Mutating a nanobody against a DUF2513 protein

The target is a DUF2513 domain-containing protein from Peptostreptococcus.

Target sequence: MKLNPDCMRDILIFAENIEYGTQSTLTKLSEALPQYSIEELDYSSGKLYEAGFIDATFLPKQRHIGDVLSKLNGLTYDGHQLLANIRNEKIWEPTKSIAKEIGATSIQALTQIATGVVTQIITKHLGY

Starting nanobody, numbered sequentially along its chain: QVQLQESGGGLVQPGGSLTLSCAASGYTSSIFLTGWFRQAPGKENEGVAAIFVRNGLATYADSVKGRFTISRDNAKDTVYLRMNSLKPEDTAIYYCASLVDDSDRDVLYRYWGQGTQVTVSS

In silico complex, binder last:
Amino acid sequence: MKLNPDCMRDILIFAENIEYGTQSTLTKLSEALPQYSIEELDYSSGKLYEAGFIDATFLPKQRHIGDVLSKLNGLTYDGHQLLANIRNEKIWEPTKSIAKEIGATSIQALTQIATGVVTQIITKHLGY
Amino acid sequence: QVQLQESGGGLVQPGGSLTLSCAASGYTSSIFLTGWFRQAPGKENEGVAAIFVRNGLATYADSVKGRFTISRDNAKDTVYLRMNSLKPEDTAIYYCASLVDDSDRDVLYRYWGQGTQVTVSS
Repeated sequence: MKLNPDCMRDILIFAENIEYGTQSTLTKLSEALPQYSIEELDYSSGKLYEAGFIDATFLPKQRHIGDVLSKLNGLTYDGHQLLANIRNEKIWEPTKSIAKEIGATSIQALTQIATGVVTQIITKHLGY
Repeated sequence: QVQLQESGGGLVQPGGSLTLSCAASGYTSSIFLTGWFRQAPGKENEGVAAIFVRNGLATYADSVKGRFTISRDNAKDTVYLRMNSLKPEDTAIYYCASLVDDSDRDVLYRYWGQGTQVTVSS
């Protein structure tokens, strides 16, 4: 399954809104984001977890190969930093456009592109 | 609207230090980034440093790298420029400017402060 950048960002936004000291679930995530299938939400959450952006637990389920999202606790420090960059459409739209143009499909590539877009805006503001 | 007020300028000897402050008021939650600029007598305006306020990512002009540090305190809506190892060439009026995200019009607007004088003289 290919990573959907918008699904990834929507999961990050959802995770940011989890009340401190509480947990959410794949079911609650699916109810909040009905535009994505449960399989896509689980896949994208898995990639965000592997990259260190969300605090979550994955556990086996009956008749399922591999672990499935069980608990979603929130964003990590790195998750907050990433979302700070990509929350704004003036960063996110160029990030997705560049990613599509160069064929980048990983969270690491999206992260690097987003940082480059922010840096370019800063540099332009300074007149360079 | 956003209003910016610089402070912290003054007279300092070469090698000295100053910290400038840029205090923002008004619609400050929409500030995207804040930068410092300077204009010496008879010279064009020069960008010095800027910071992305949400996560602290910063960029510096080559002429000030290693000597100047930009930082922010979002609780006070204030951006700081700490200037070390000051040189006579750093003498200028320093301005802060913020790029503000106007989501209603989907554009970024730049707002300027009024400036603060920094003089480095032996």

All structures and binding outcomes here are predictions from a computer model of the interface, not measurements.

Trial 1. The starting nanobody is the first reference, the best design so far. The mutation T59H replaces a CDR2 threonine that rests against target L126. The predicted effect is positive, and H59 enters the reference. Histidine keeps that contact and also reaches target T123 and Y128, while binder A61 trades its packing against Y128 for a backbone hydrogen bond. The larger side chain probably helps by covering more of the target's C-terminal end.

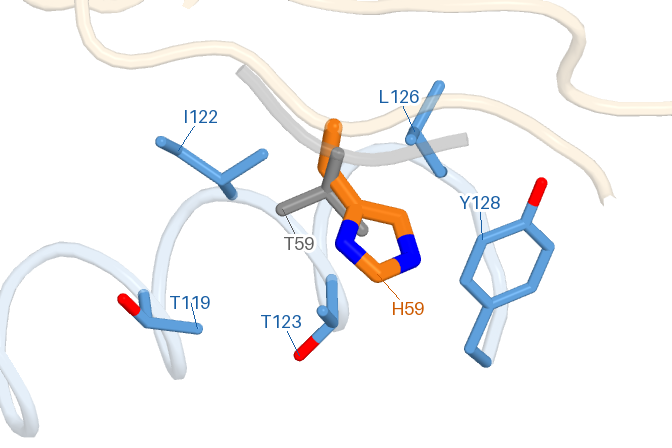
T59H near target T123, L126 and Y128, with the old side chain in gray, the new one in orange and target residues in blue. Throughout, dashed lines are the polar contacts of just the one model drawn; the text counts only contacts that most of the models share.

Trial 2. F32M and F52Y are made together. In CDR1, F32 touches target N88, K90 and I91; in CDR2, F52 touches target A84, N85, I91 and V118. Computed binding goes up, and both mutations are kept. M32 meets only I91, while Y52 holds on to I91 and V118 and forms a hydrogen bond to the A84 backbone. Tyrosine may help by adding a polar group without giving up the ring, but the two contributions cannot be separated.

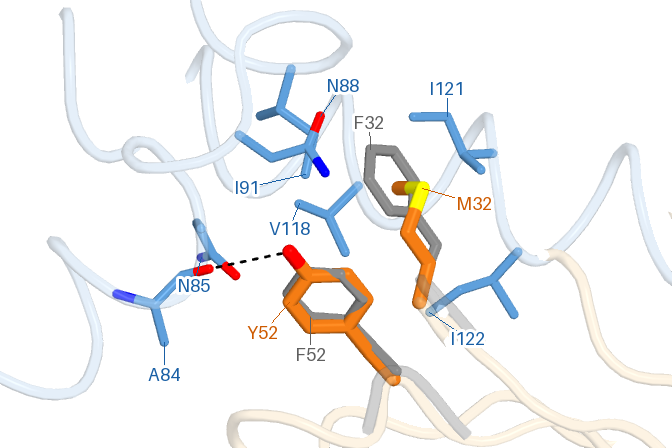
F52Y and F32M, with target residues including A84, N88, I91 and V118.

Trial 3. R54E reverses the charge of a CDR2 arginine that sits close to the positive target residue R87. The mutation is predicted to be beneficial and is carried forward. E54 forms a salt bridge with R87 and leans on target A84, so the likely reason is that repulsion has become attraction. Nearby, binder Y52 gains contact with target I122 and loses its hydrogen bond to A84, which suggests that this bond is dispensable.

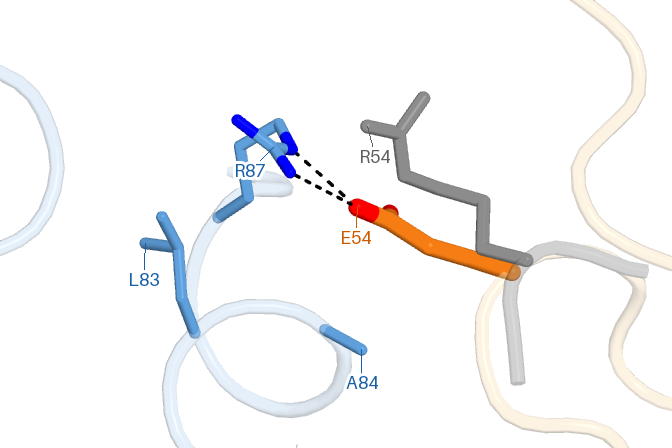
R54E beside target L83, A84 and R87.

Trial 4. L33P is combined with the reversions E54R and H59T. In the reference, L33 of CDR1 lies against target I121, I122 and H125, E54 pairs with target R87, and H59 covers target T123, L126 and Y128. Computed binding goes down sharply, so the reference stands. P33 loses I122, R54 loses the salt bridge, and T59 retains only L126. Undoing two earlier gains probably explains much of the drop, leaving the proline's own effect unknown.

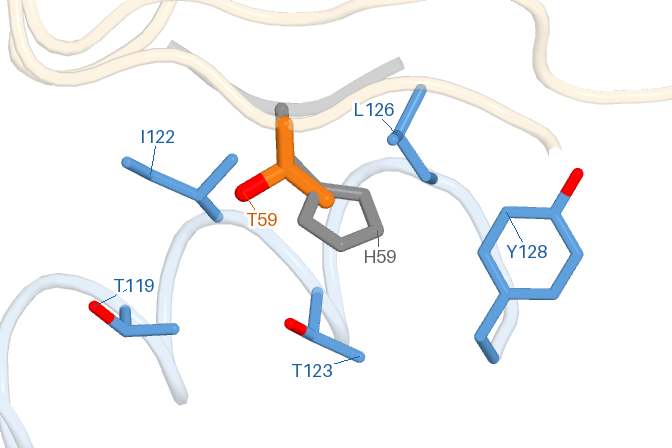
H59T, with target residues including T123, L126 and Y128.

Trial 5. T34S removes a methyl group from a CDR1 residue that has no lasting contact with the target. The predicted effect is negative, and T34 stays. Serine makes no steady contact either, but the backbone hydrogen bond between binder A97 and target H125 disappears. One possible reading is that the branched threonine supports the nanobody's own structure and so helps position CDR3.

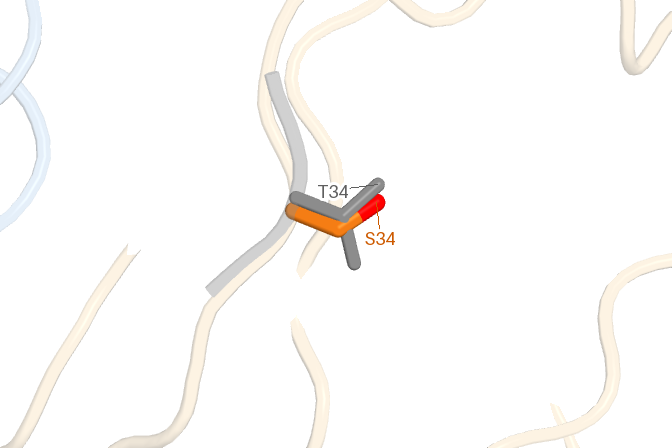
T34S, with no target residue close enough to be drawn.

Trial 6. Y52S, L57E and H59M all alter CDR2. Y52 contacts target I91, V118 and I122, L57 shares V118 and I122, and H59 lies along target T123, L126 and Y128. The set is predicted to be strongly deleterious and is discarded. S52 only grazes V118 and I122. By contrast, E57 keeps its partners and adds a hydrogen bond to target T119, and M59 adds I122. Losing the aromatic ring is a plausible cause, as is placing a charge beside hydrophobic residues, though neither is isolated here.

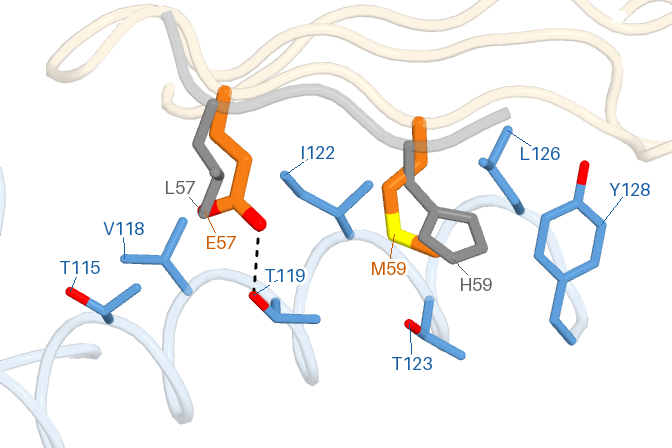
H59M and L57E, with target residues including V118, T119, I122 and L126.

Trial 7. L57P, alone, replaces the CDR2 leucine that sits on target V118 and I122. Computed binding goes down, and the reference is unchanged. Proline touches only V118, and binder N55 loses its hydrogen bond to target N85. Proline has less reach than leucine and restricts the backbone, so in this setting it may both thin the hydrophobic contact and shift the loop.

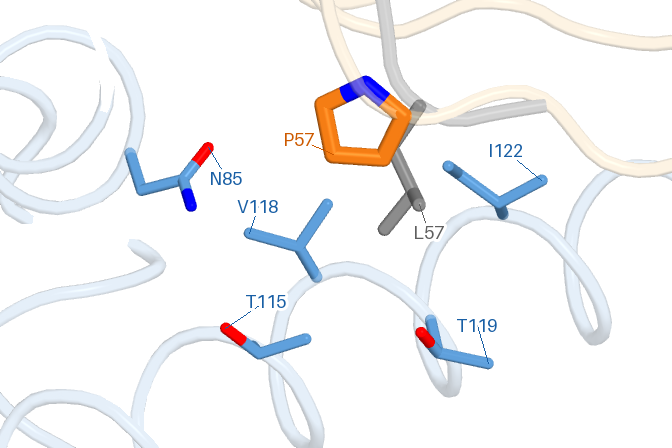
L57P, with target residues including N85, V118 and I122.

Trial 8. H59R puts a long, positive side chain in place of the histidine that meets target T123, L126 and Y128. The mutation is predicted to be neutral, and the reference keeps H59. Arginine lies against target T119 and I122 instead and makes a hydrogen bond to T119, while binder A61 loses its backbone bond to Y128. The new contacts appear to compensate for the old ones.

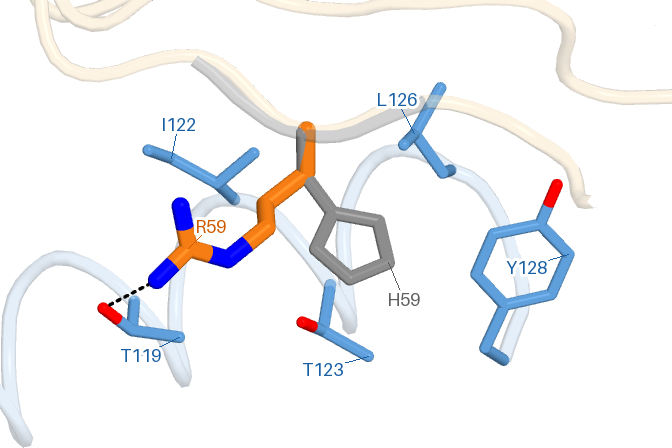
H59R near target T119, I122, T123, L126 and Y128.

Trial 9. E54T in CDR2 accompanies L108I and R110K in CDR3. E54 forms the salt bridge to target R87, L108 touches target K90, and R110 lies against target H125, making hydrogen bonds to its side chain and backbone. The predicted effect is negative, and none is kept. I108 still meets K90, but T54 has no salt bridge, and K110 touches H125 without the hydrogen bonds. Either polar loss could be responsible. Lysine preserves arginine's charge but lacks its broad array of hydrogen bond donors.

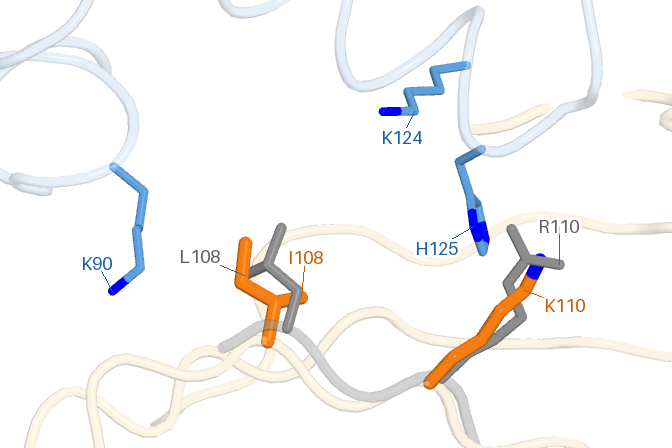
R110K and L108I near target K90, K124 and H125.

Trial 10. Y52R replaces the CDR2 ring that covers target I91, V118 and I122. Computed binding goes down steeply, and Y52 remains. Arginine makes a hydrogen bond to the backbone of target A84 but gives up those hydrophobic contacts, and binder L33 loses target I121. Because this mutation stands alone, it is good evidence that nonpolar coverage matters more here than a bond to A84.

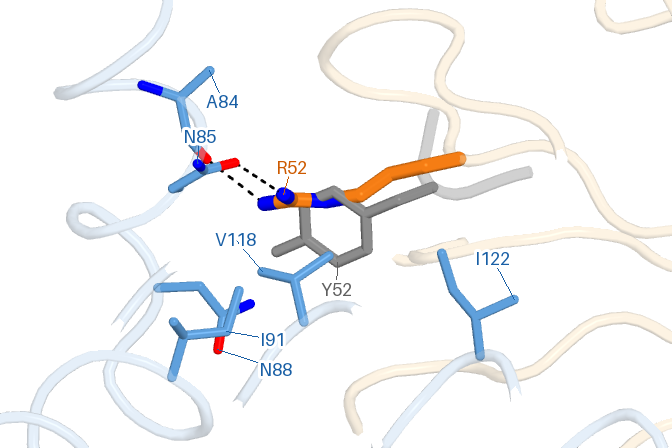
Y52R, with target residues including A84, I91, V118 and I122.

Trial 11. T34S and L57P are now paired. T34 has no steady target partner, while L57 rests on target V118 and I122. The pair is predicted to be deleterious, leaving the reference as it is. S34 stays out of contact and P57 retains only V118. Binder E54 loses its contacts with target A84 and R87, and binder N55 its bond to target N85. Neither mutation rescues the other, and these losses suggest a displaced CDR2.

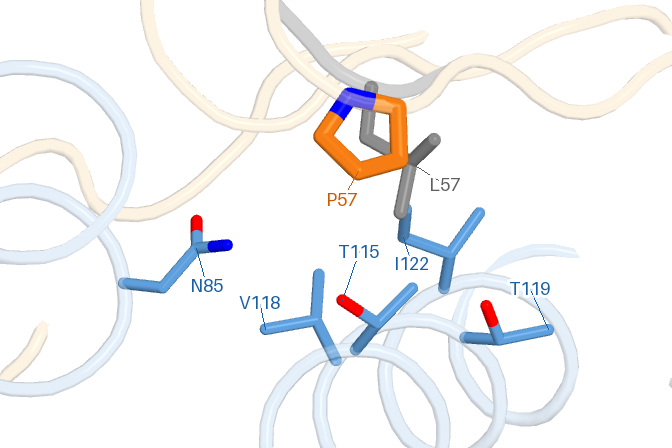
L57P shown with target N85, T115, V118, T119 and I122.

Trial 12. H59K exchanges the histidine on target T123, L126 and Y128 for lysine. Computed binding is essentially unchanged, and H59 is retained. Like arginine, lysine moves over to target T119 and I122, although it forms no hydrogen bond there. Position 59 seems to accept several side chains long enough to reach one or the other patch.

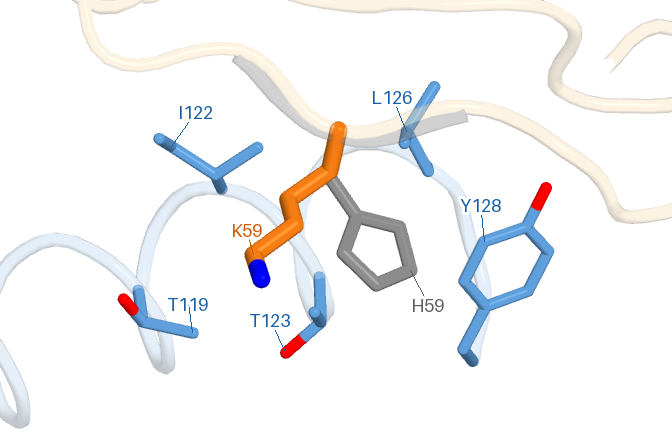
H59K near target T119, I122, T123, L126 and Y128.

Trial 13. S98G removes the side chain of a CDR3 serine that only brushes target H125. The predicted effect is negative, so S98 stays. Glycine is just as marginal a contact, while binder Y52 loses target I122 and regains its bond to the backbone of target A84. The local contacts do not explain the result, though added loop flexibility is one possibility.

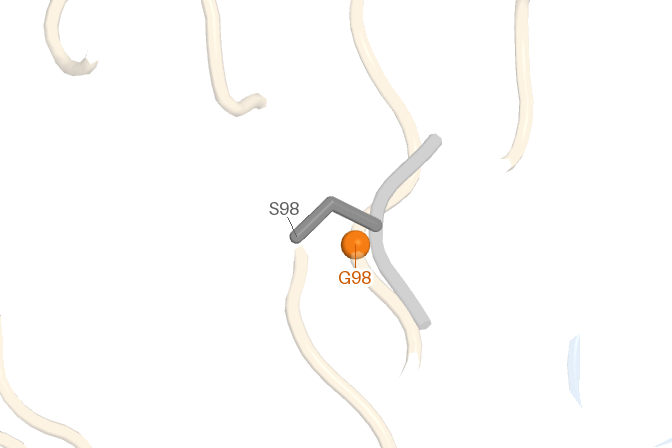
S98G, with no target residue near enough to be shown.

Trial 14. L33V, L57P and D106G span all three CDRs. L33 touches target I121, I122 and H125, L57 touches target V118 and I122, and D106 forms a salt bridge with target K90. Computed binding goes up, and all three enter the reference. Each position gives something up: V33 loses I121, P57 loses I122, and G106 loses the salt bridge. Elsewhere, binder M32 gains K90, and binder N55 gains hydrogen bonds to the side chain and backbone of target Q81. The loops may settle into a better fit. Since L57P alone is unfavorable, its companions probably offset or alter its effect, but no single mutation can take the credit.

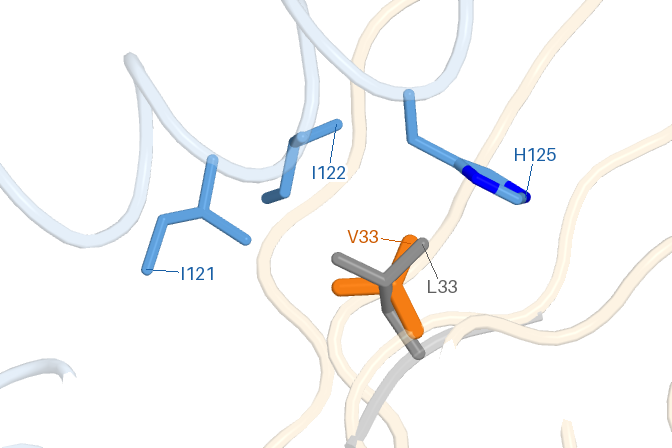
L33V beside target I121, I122 and H125.

Trial 15. L99I changes the branching of a CDR3 leucine that lies against target H125. The mutation is predicted to be deleterious and is not kept. Isoleucine still touches H125, but binder Y52 loses target I91, and binder N55 loses its bond to the side chain of target Q81. Branching closer to the backbone may nudge the whole nanobody, so that the cost appears in another loop.

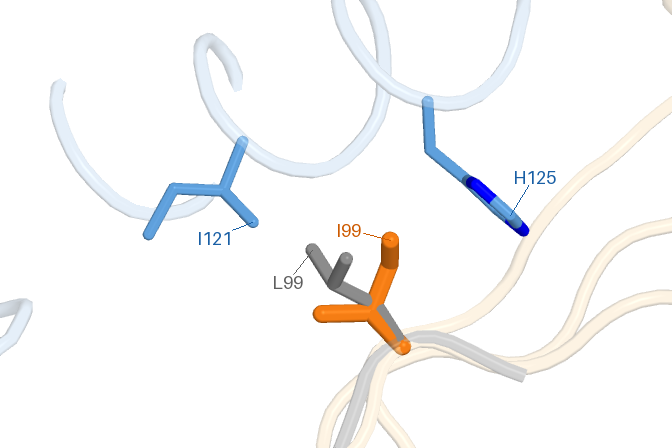
L99I beside target I121 and H125.

The best design is the reference from trial 14, carrying F32M, L33V, F52Y, R54E, L57P, T59H and D106G. Its predicted binding is far better than that of the starting nanobody, and its interface is modelled with confidence.

Final sequence: QVQLQESGGGLVQPGGSLTLSCAASGYTSSIMVTGWFRQAPGKENEGVAAIYVENGPAHYADSVKGRFTISRDNAKDTVYLRMNSLKPEDTAIYYCASLVDDSDRGVLYRYWGQGTQVTVSS

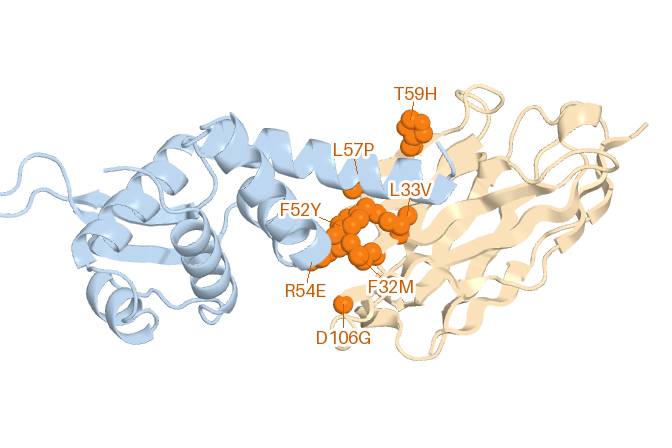
The final complex, with the target in pale blue, the binder in pale orange and the side chains that differ from the start as orange spheres.

The predictions favor a binder that covers the target's hydrophobic I91, V118 and I122 with an aromatic ring at position 52, flanked by nonpolar residues at 32, 33 and 57. They favor an acidic residue at 54, facing target R87, and a side chain longer than threonine at 59, where histidine, arginine and lysine fare about equally.

Around this core, the favored design has N55 bonding to target Q81 and N85, D101 engaging target N88 and K90, and R110 and the A97 backbone holding target H125. Binder F37 and A50 cover target L126, and backbone bonds from G47 and A61 secure target Y128. These roles rest on modelled contacts, since none of these residues is mutated alone.

The predictions argue against arginine at binder positions 52 or 54, and probably against a small polar residue at 52. They also disfavor the modest-looking T34S, S98G and L99I. Proline at 57 is favored only in the company of V33 and G106, so it should be judged together with the surrounding loops.